# Interface mutations in a nanobody designed against an SRPBCC family protein

A tryptophan, the only aromatic residue of the site, sits among the valines and acidic residues of a helix in the target, an SRPBCC family protein from an Actinomycetes bacterium. Neighbouring loops complete the surface, and the binder is a nanobody (VHH). All structures and binding effects are computed by structure prediction and interface scoring, not measured.

Target sequence: MPPRPSYRTFVVERHIGAPRVVVWETLLDFLFEVAHGYTVPGDPPPHGPGAEIHFRLGQWDLVERTLTLEPPWRRVYEIVAGAPVKLYQATTALRDDGDECLFVWSYLADIHNDGSSDDFLERARAAITAAADMVVARVQ

Starting nanobody: QVQLVETGGGLVQPGGSLRLSCTASGFTVDKKYMTWYRQAPGKQRELVAVITKNGRSSNYTDSVRGRFTISRDNTKNMVYLQMNSLKPEDTAVYYCNVKKKSSWGQGTQVTVSS

Predicted structure:
Amino acid sequence: MPPRPSYRTFVVERHIGAPRVVVWETLLDFLFEVAHGYTVPGDPPPHGPGAEIHFRLGQWDLVERTLTLEPPWRRVYEIVAGAPVKLYQATTALRDDGDECLFVWSYLADIHNDGSSDDFLERARAAITAAADMVVARVQ
Amino acid sequence: QVQLVETGGGLVQPGGSLRLSCTASGFTVDKKYMTWYRQAPGKQRELVAVITKNGRSSNYTDSVRGRFTISRDNTKNMVYLQMNSLKPEDTAVYYCNVKKKSSWGQGTQVTVSS
Repeated sequence: MPPRPSYRTFVVERHIGAPRVVVWETLLDFLFEVAHGYTVPGDPPPHGPGAEIHFRLGQWDLVERTLTLEPPWRRVYEIVAGAPVKLYQATTALRDDGDECLFVWSYLADIHNDGSSDDFLERARAAITAAADMVVARVQ
Repeated sequence: QVQLVETGGGLVQPGGSLRLSCTASGFTVDKKYMTWYRQAPGKQRELVAVITKNGRSSNYTDSVRGRFTISRDNTKNMVYLQMNSLKPEDTAVYYCNVKKKSSWGQGTQVTVSS
């Protein structure tokens, strides 16, 4: 039998003192800005499923593809190229908390069993945490 | 010296319309999200409408969706709430706010009554 995949997960949660439509617009604008736009626009354009961004994280040139977009609360994406993992799928999600919201950014990764994924995931955790804090700061 | 002043309230019959204005002074509304809240007697203050800082999106509480429209005019430093098809349950004091600050103005009374 082949060995079972070794899955890793990570979650960042932030309470944001703004309605989720404000946070949603801020998140999408932030992602668009840091990627310098979409290399492939989605359907419906620009942000919908199939949208691709290209960016560099450390030594890795990454391509992310949006899988699901459900305004104003959920975006699911995956890394389709450039990362030393078998699978990387992530979610940004917003939930109402009165007239404010909870922001959650998480991933699931299937890693290589030879340790080659570890440095990437360490950098990915730091990047997601920093990006979440930047979204919070942009809202405030 | 930061102020938000709400105007445009009044007495109106059911089915009527009003346009509320929010004038900001001491700061600019540009690049800030803006909101309208309302408070009916004996009720908590509730969010009515929000417009995002770039003006591309707005949202409304369910009871006013399709009847109320929030808009902004950054050159005049103003925010508006156009209220159509008014109902008695819209009777409240209406307040504008910037980025959900804790400091509230006096508001403007809207009364919908026969």

Numbering is sequential along each chain and follows no antibody scheme. Each mutant is made from, and compared with, the best design so far, called the incumbent.

## Contacts of the three CDR loops

The first mutation changes lysine 100 to tyrosine in CDR3, where the lysine forms salt bridges with target Asp99 and Glu100. Predicted binding is reduced, and the starting design remains the incumbent. The mutant cannot be placed reliably, plausibly because a neutral ring cannot replace a positive charge beside an acidic loop.

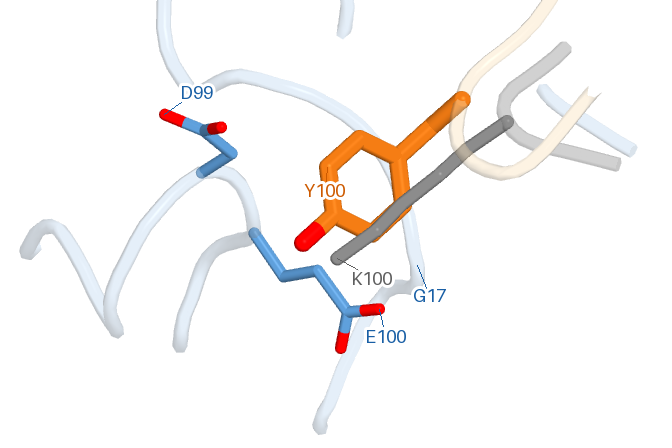
Lysine 100 to tyrosine near target Asp99 and Glu100, with the old side chain gray, the new one orange and target residues blue. Only one of the repeated predictions is pictured each time, with dashes for its possible hydrogen bonds; the text follows the consensus of the predictions, so the two can differ.

Tyrosine 33 to valine alters a CDR1 residue that rests against target Ala18, Pro19 and Val22. The predicted effect is strongly negative. No dependable pose emerges, and valine is probably too short to cover this nonpolar patch.

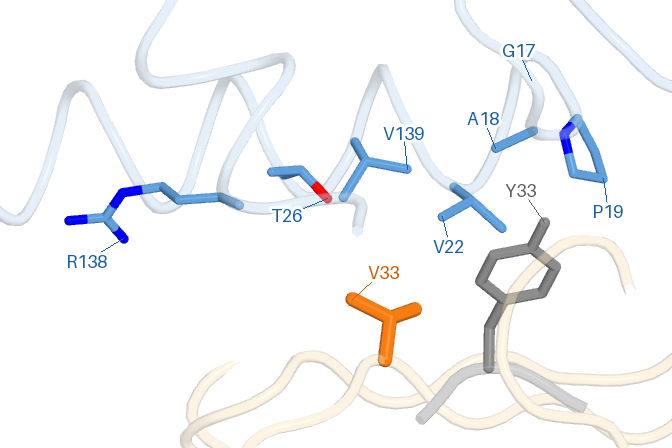
Tyrosine 33 to valine, with target Ala18, Pro19 and Val22.

The next mutant combines serine 57 to asparagine in CDR2 with lysine 100 to glycine. The serine grazes target Val21 and Glu25, while the lysine pairs with the acidic loop. This mutant is far inferior by the score, and its placement is uncertain. Losing the charge again may contribute, although the mutations are not tested separately.

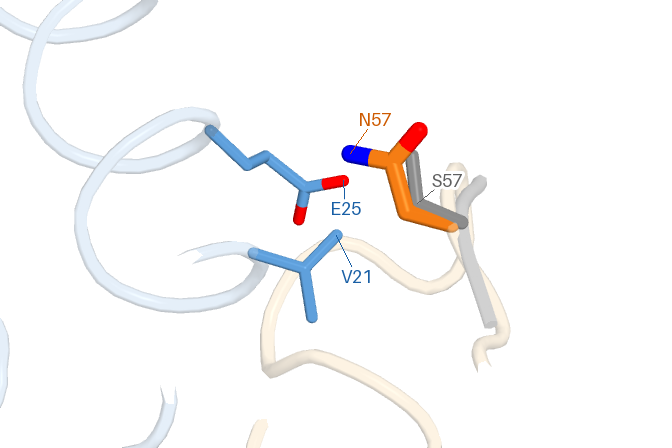
Serine 57 to asparagine, overlaid on the earlier design's pose beside target Val21 and Glu25.

Asparagine 54 to aspartate and asparagine 59 to arginine, both in CDR2, accompany lysine 99 to phenylalanine in CDR3. The original residues respectively hydrogen-bond to target Glu25, lie against Val21 and hydrogen-bond to the backbone of Gln140. Predicted binding is greatly reduced, with no well-defined complex. Repulsion between the new aspartate and target Glu25 is one possible cause among several.

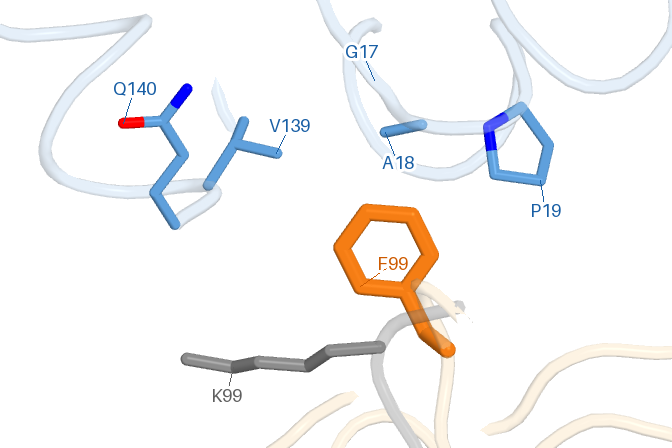
Lysine 99 to phenylalanine, with target Val139 and Gln140.

Tyrosine 33 to phenylalanine removes only the hydroxyl from the ring covering target Ala18, Pro19 and Val22. The predicted effect is negative, so the starting design still stands. The pose is unreliable, suggesting that the hydroxyl matters, though the modelled contacts do not show why.

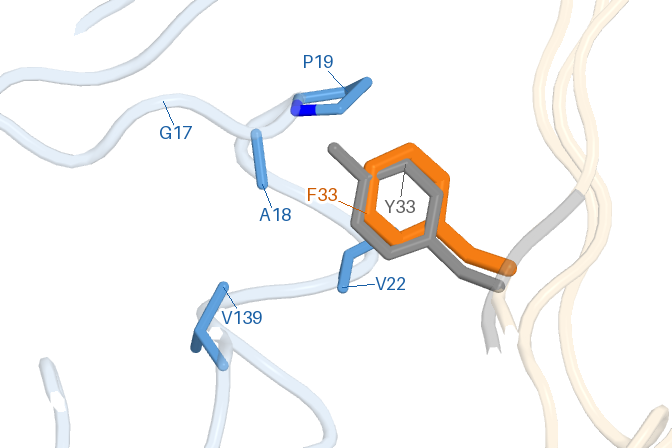
Tyrosine 33 to phenylalanine, with target Ala18, Pro19 and Val22.

## CDR2 at the helix and CDR3 at the target's C-terminus

Arginine 56 to tyrosine and serine 57 to tyrosine are introduced together. Both original residues make only glancing contact, the arginine with target Glu25 and Asp29, the serine with Val21 and Glu25. Predicted binding is greatly improved, and this mutant becomes the incumbent. Tyr57 hydrogen-bonds to target Trp24 and nestles against Trp24, Glu25 and Pro71, whereas Tyr56 merely brushes Glu25. Binder Val50 also gains contact with target Val21, and binder Lys53 a backbone hydrogen bond to Glu25. The contacts suggest that Tyr57 contributes more, its ring reaching surface that serine cannot.

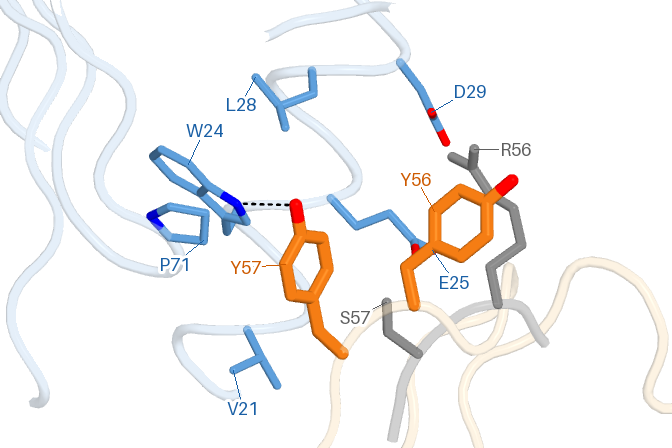
Arginine 56 to tyrosine and serine 57 to tyrosine, with target Trp24, Glu25 and Pro71.

Tyrosine 57 to serine removes the ring lying on target Trp24, Glu25 and Pro71, and comes with lysine 99 to glycine, at a residue that now only skims target Val139 and Gln140. The combination is far inferior by the score and is dropped. Ser57 scarcely reaches Glu25, and the binder loses both the Lys53 backbone bond to Glu25 and the Lys100 salt bridge to target Glu100. The missing ring is the likeliest cause.

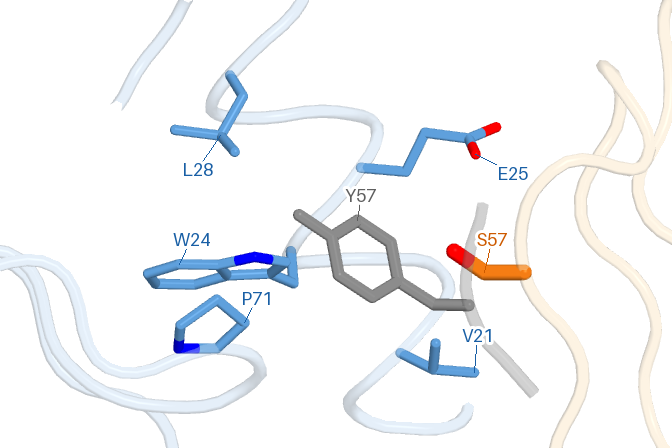
Tyrosine 57 to serine, with target Trp24, Glu25 and Pro71.

Lysine 99 to glycine, at the same marginal contact, is next paired with asparagine 54 to serine. In the incumbent, this asparagine lies against target Glu25 and hydrogen-bonds to both Glu25 and Asp29. The predicted effect is positive, and both mutations are carried forward. Ser54 retains hydrogen bonding to Glu25, including the backbone bond, while Gly99 has no persistent contact. These sparser contacts do not explain the gain, but tolerance of Gly99 here supports attributing the preceding loss to position 57.

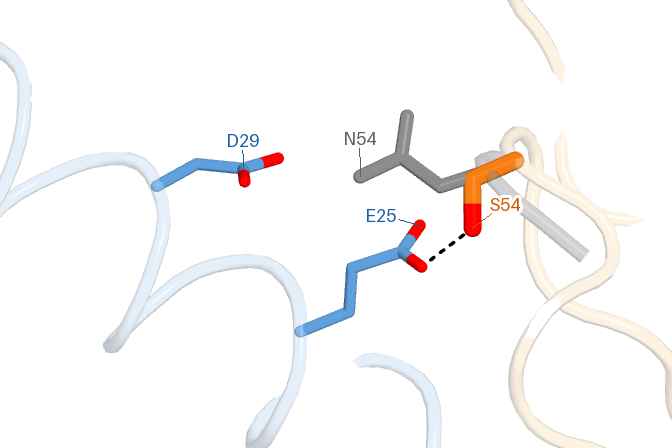
Asparagine 54 to serine, with target Glu25 and Asp29.

Serine 54 to aspartate and tyrosine 56 to aspartate replace, respectively, a hydrogen-bond partner and a loose neighbour of target Glu25. Predicted binding is sharply reduced, and neither is kept. The model finds no convincing arrangement, probably because the added carboxylates repel target Glu25 and Asp29. This agrees with the earlier mutant containing Asp54.

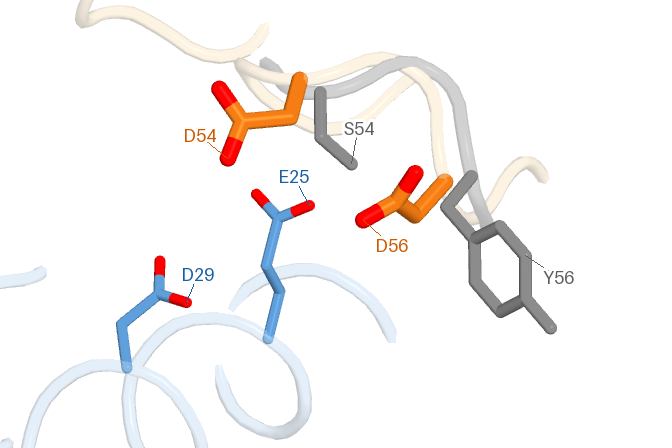
Serine 54 to aspartate and tyrosine 56 to aspartate, with target Glu25 and Asp29.

## The periphery of the interface

Methionine 34 to alanine shortens a CDR1 residue with no lasting target contact. The mutant is superior by the score and replaces the incumbent. Ala34 makes no regular contact either, but its neighbour Tyr33 now also leans on target Gln140. Position 34 usually points into the nanobody core, so a smaller residue may let the loop settle differently.

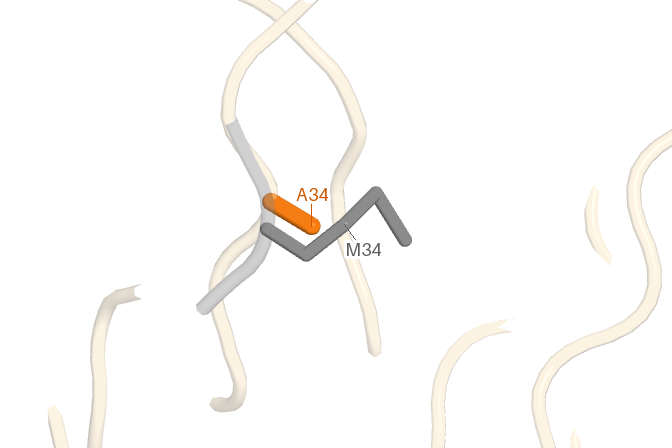
Methionine 34 to alanine, with no target residue close enough to be drawn.

Valine 29 to isoleucine in CDR1 is combined with glycine 55 to serine and serine 58 to threonine in CDR2. Of the original residues, only Ser58 meets the target, lightly, at Val21. Predicted binding is improved, and all three are retained. Their contacts stay the same, while binder Thr52 picks up packing against target Val22. A subtle adjustment of the loops is plausible, but no single mutation can be credited.

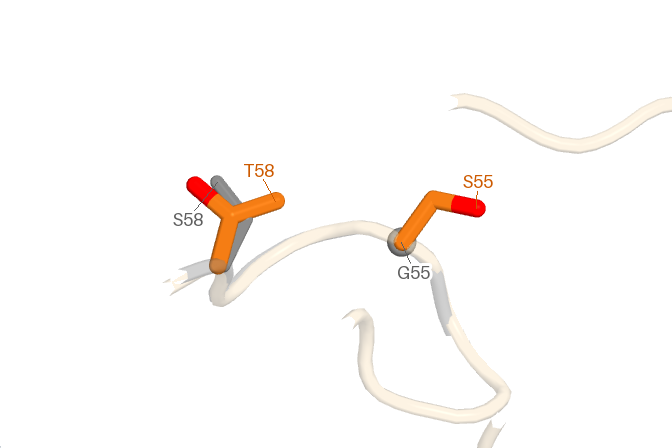
Serine 58 to threonine and glycine 55 to serine, with no target residue near enough to appear.

## CDR1 and the nonpolar patch

Tyrosine 33 to glutamate changes a residue that now contacts target Ala18, Pro19, Val22 and Gln140 and shares a backbone-to-backbone hydrogen bond with Gln140. The predicted effect is strongly negative, leaving the incumbent in place. Glu33 keeps only the Val22 contact, and binder Lys100 loses its packing against target Val139. A flexible, charged side chain appears poorly suited to this largely nonpolar surface.

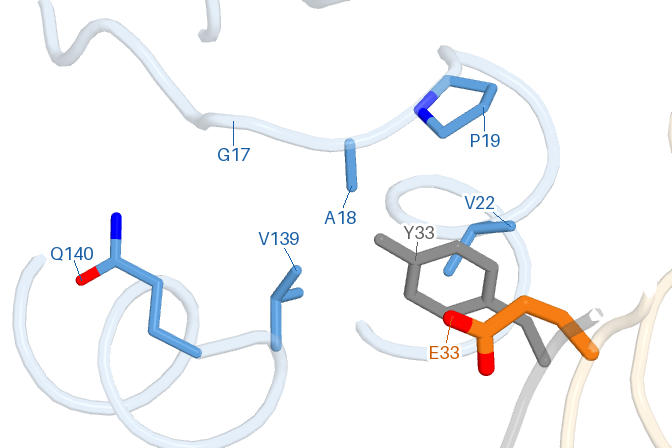
Tyrosine 33 to glutamate, with target Ala18, Pro19, Val22 and Gln140.

Tyrosine 33 to leucine, on the same patch, is joined by lysine 32 to serine, at a residue resting on target Gln140. By the score, the pair is far inferior and is discarded. No trustworthy pose results. Hydrophobicity alone seems insufficient at position 33, as with valine and phenylalanine, though losing Lys32 may also matter.

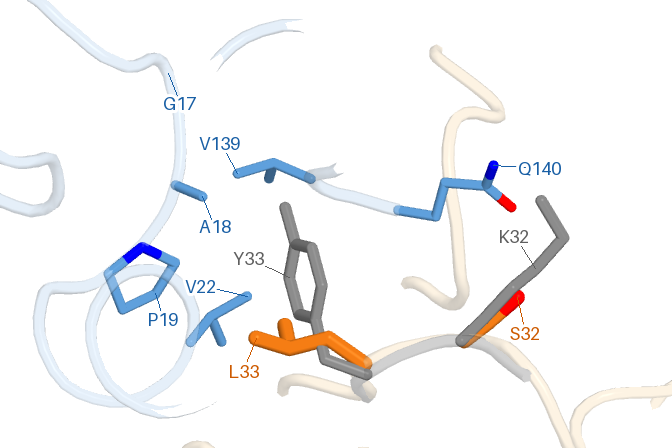
Tyrosine 33 to leucine and lysine 32 to serine, overlaid on the earlier design's pose near target Pro19, Val22 and Gln140.

## The helix face

Tyrosine 57 to isoleucine replaces the residue that hydrogen-bonds to target Trp24 and lies against Trp24, Glu25 and Pro71. Predicted binding is reduced, so the tyrosine stays. Ile57 settles against target Val21 instead, presumably because it lacks both the reach and the hydroxyl of tyrosine.

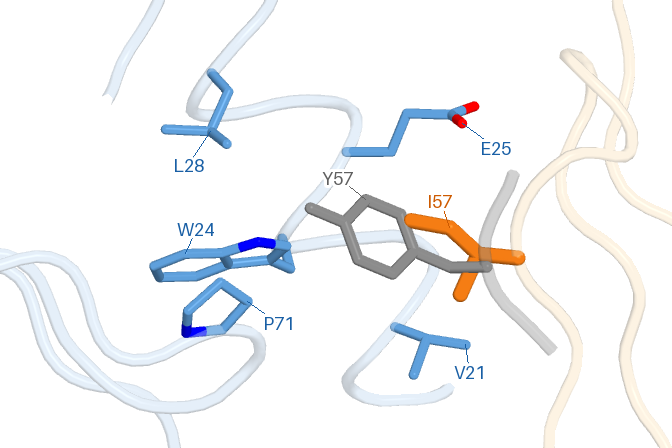
Tyrosine 57 to isoleucine, with target Val21, Trp24, Glu25 and Pro71.

Threonine 52 to histidine is made together with glycine 99 to glutamate. The threonine fits against target Val21, Val22 and Glu25 and hydrogen-bonds to Glu25, while the glycine now just reaches Gln140. The predicted effect is strongly negative, and the incumbent is retained. The binding mode is unresolved. Histidine may be too bulky for the threonine's niche, or the glutamate may be unfavorable near the target's C-terminus.

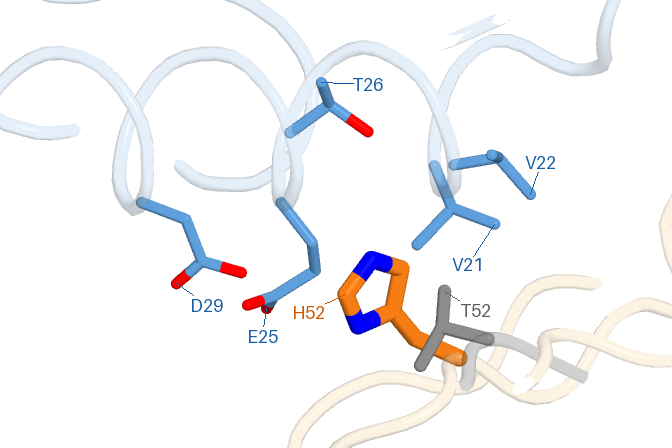
Threonine 52 to histidine, with target Val21, Val22 and Glu25.

## The interface as a whole

The best design overall carries Ile29, Ala34, Ser54, Ser55, Tyr56, Tyr57, Thr58 and Gly99. It is far superior to the start by the score, and its interface is predicted with confidence.

Final nanobody: QVQLVETGGGLVQPGGSLRLSCTASGFTIDKKYATWYRQAPGKQRELVAVITKSSYYTNYTDSVRGRFTISRDNTKNMVYLQMNSLKPEDTAVYYCNVGKKSSWGQGTQVTVSS

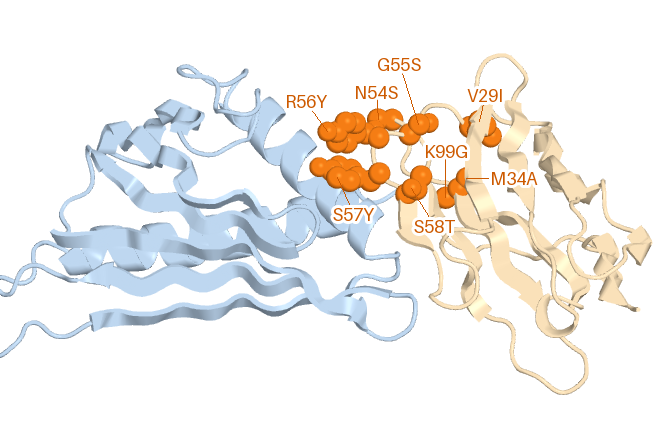
The final complex, with the target pale blue, the binder pale orange and side chains that differ from the start as orange spheres.

The predictions favor a binder anchored by tyrosines at position 33, over target Ala18, Pro19 and Val22, and at position 57, against target Trp24 and Pro71. They also favor small hydroxyl-bearing residues at binder positions 52 and 54 to hydrogen-bond with target Glu25, alongside Lys53, which forms a salt bridge with target Asp29. Binder Leu47, Val50 and Asn59 add packing around target Pro19 and Val21, and binder Lys32 and Lys100 meet the C-terminal residues. Position 99 tolerates glycine, and positions outside the contact surface can bring predicted gains.

The predictions argue against replacing either anchoring tyrosine or Lys100. On the less direct evidence of combined mutations, they also disfavor bulk at position 52 and acidic CDR2 residues facing target Glu25 and Asp29.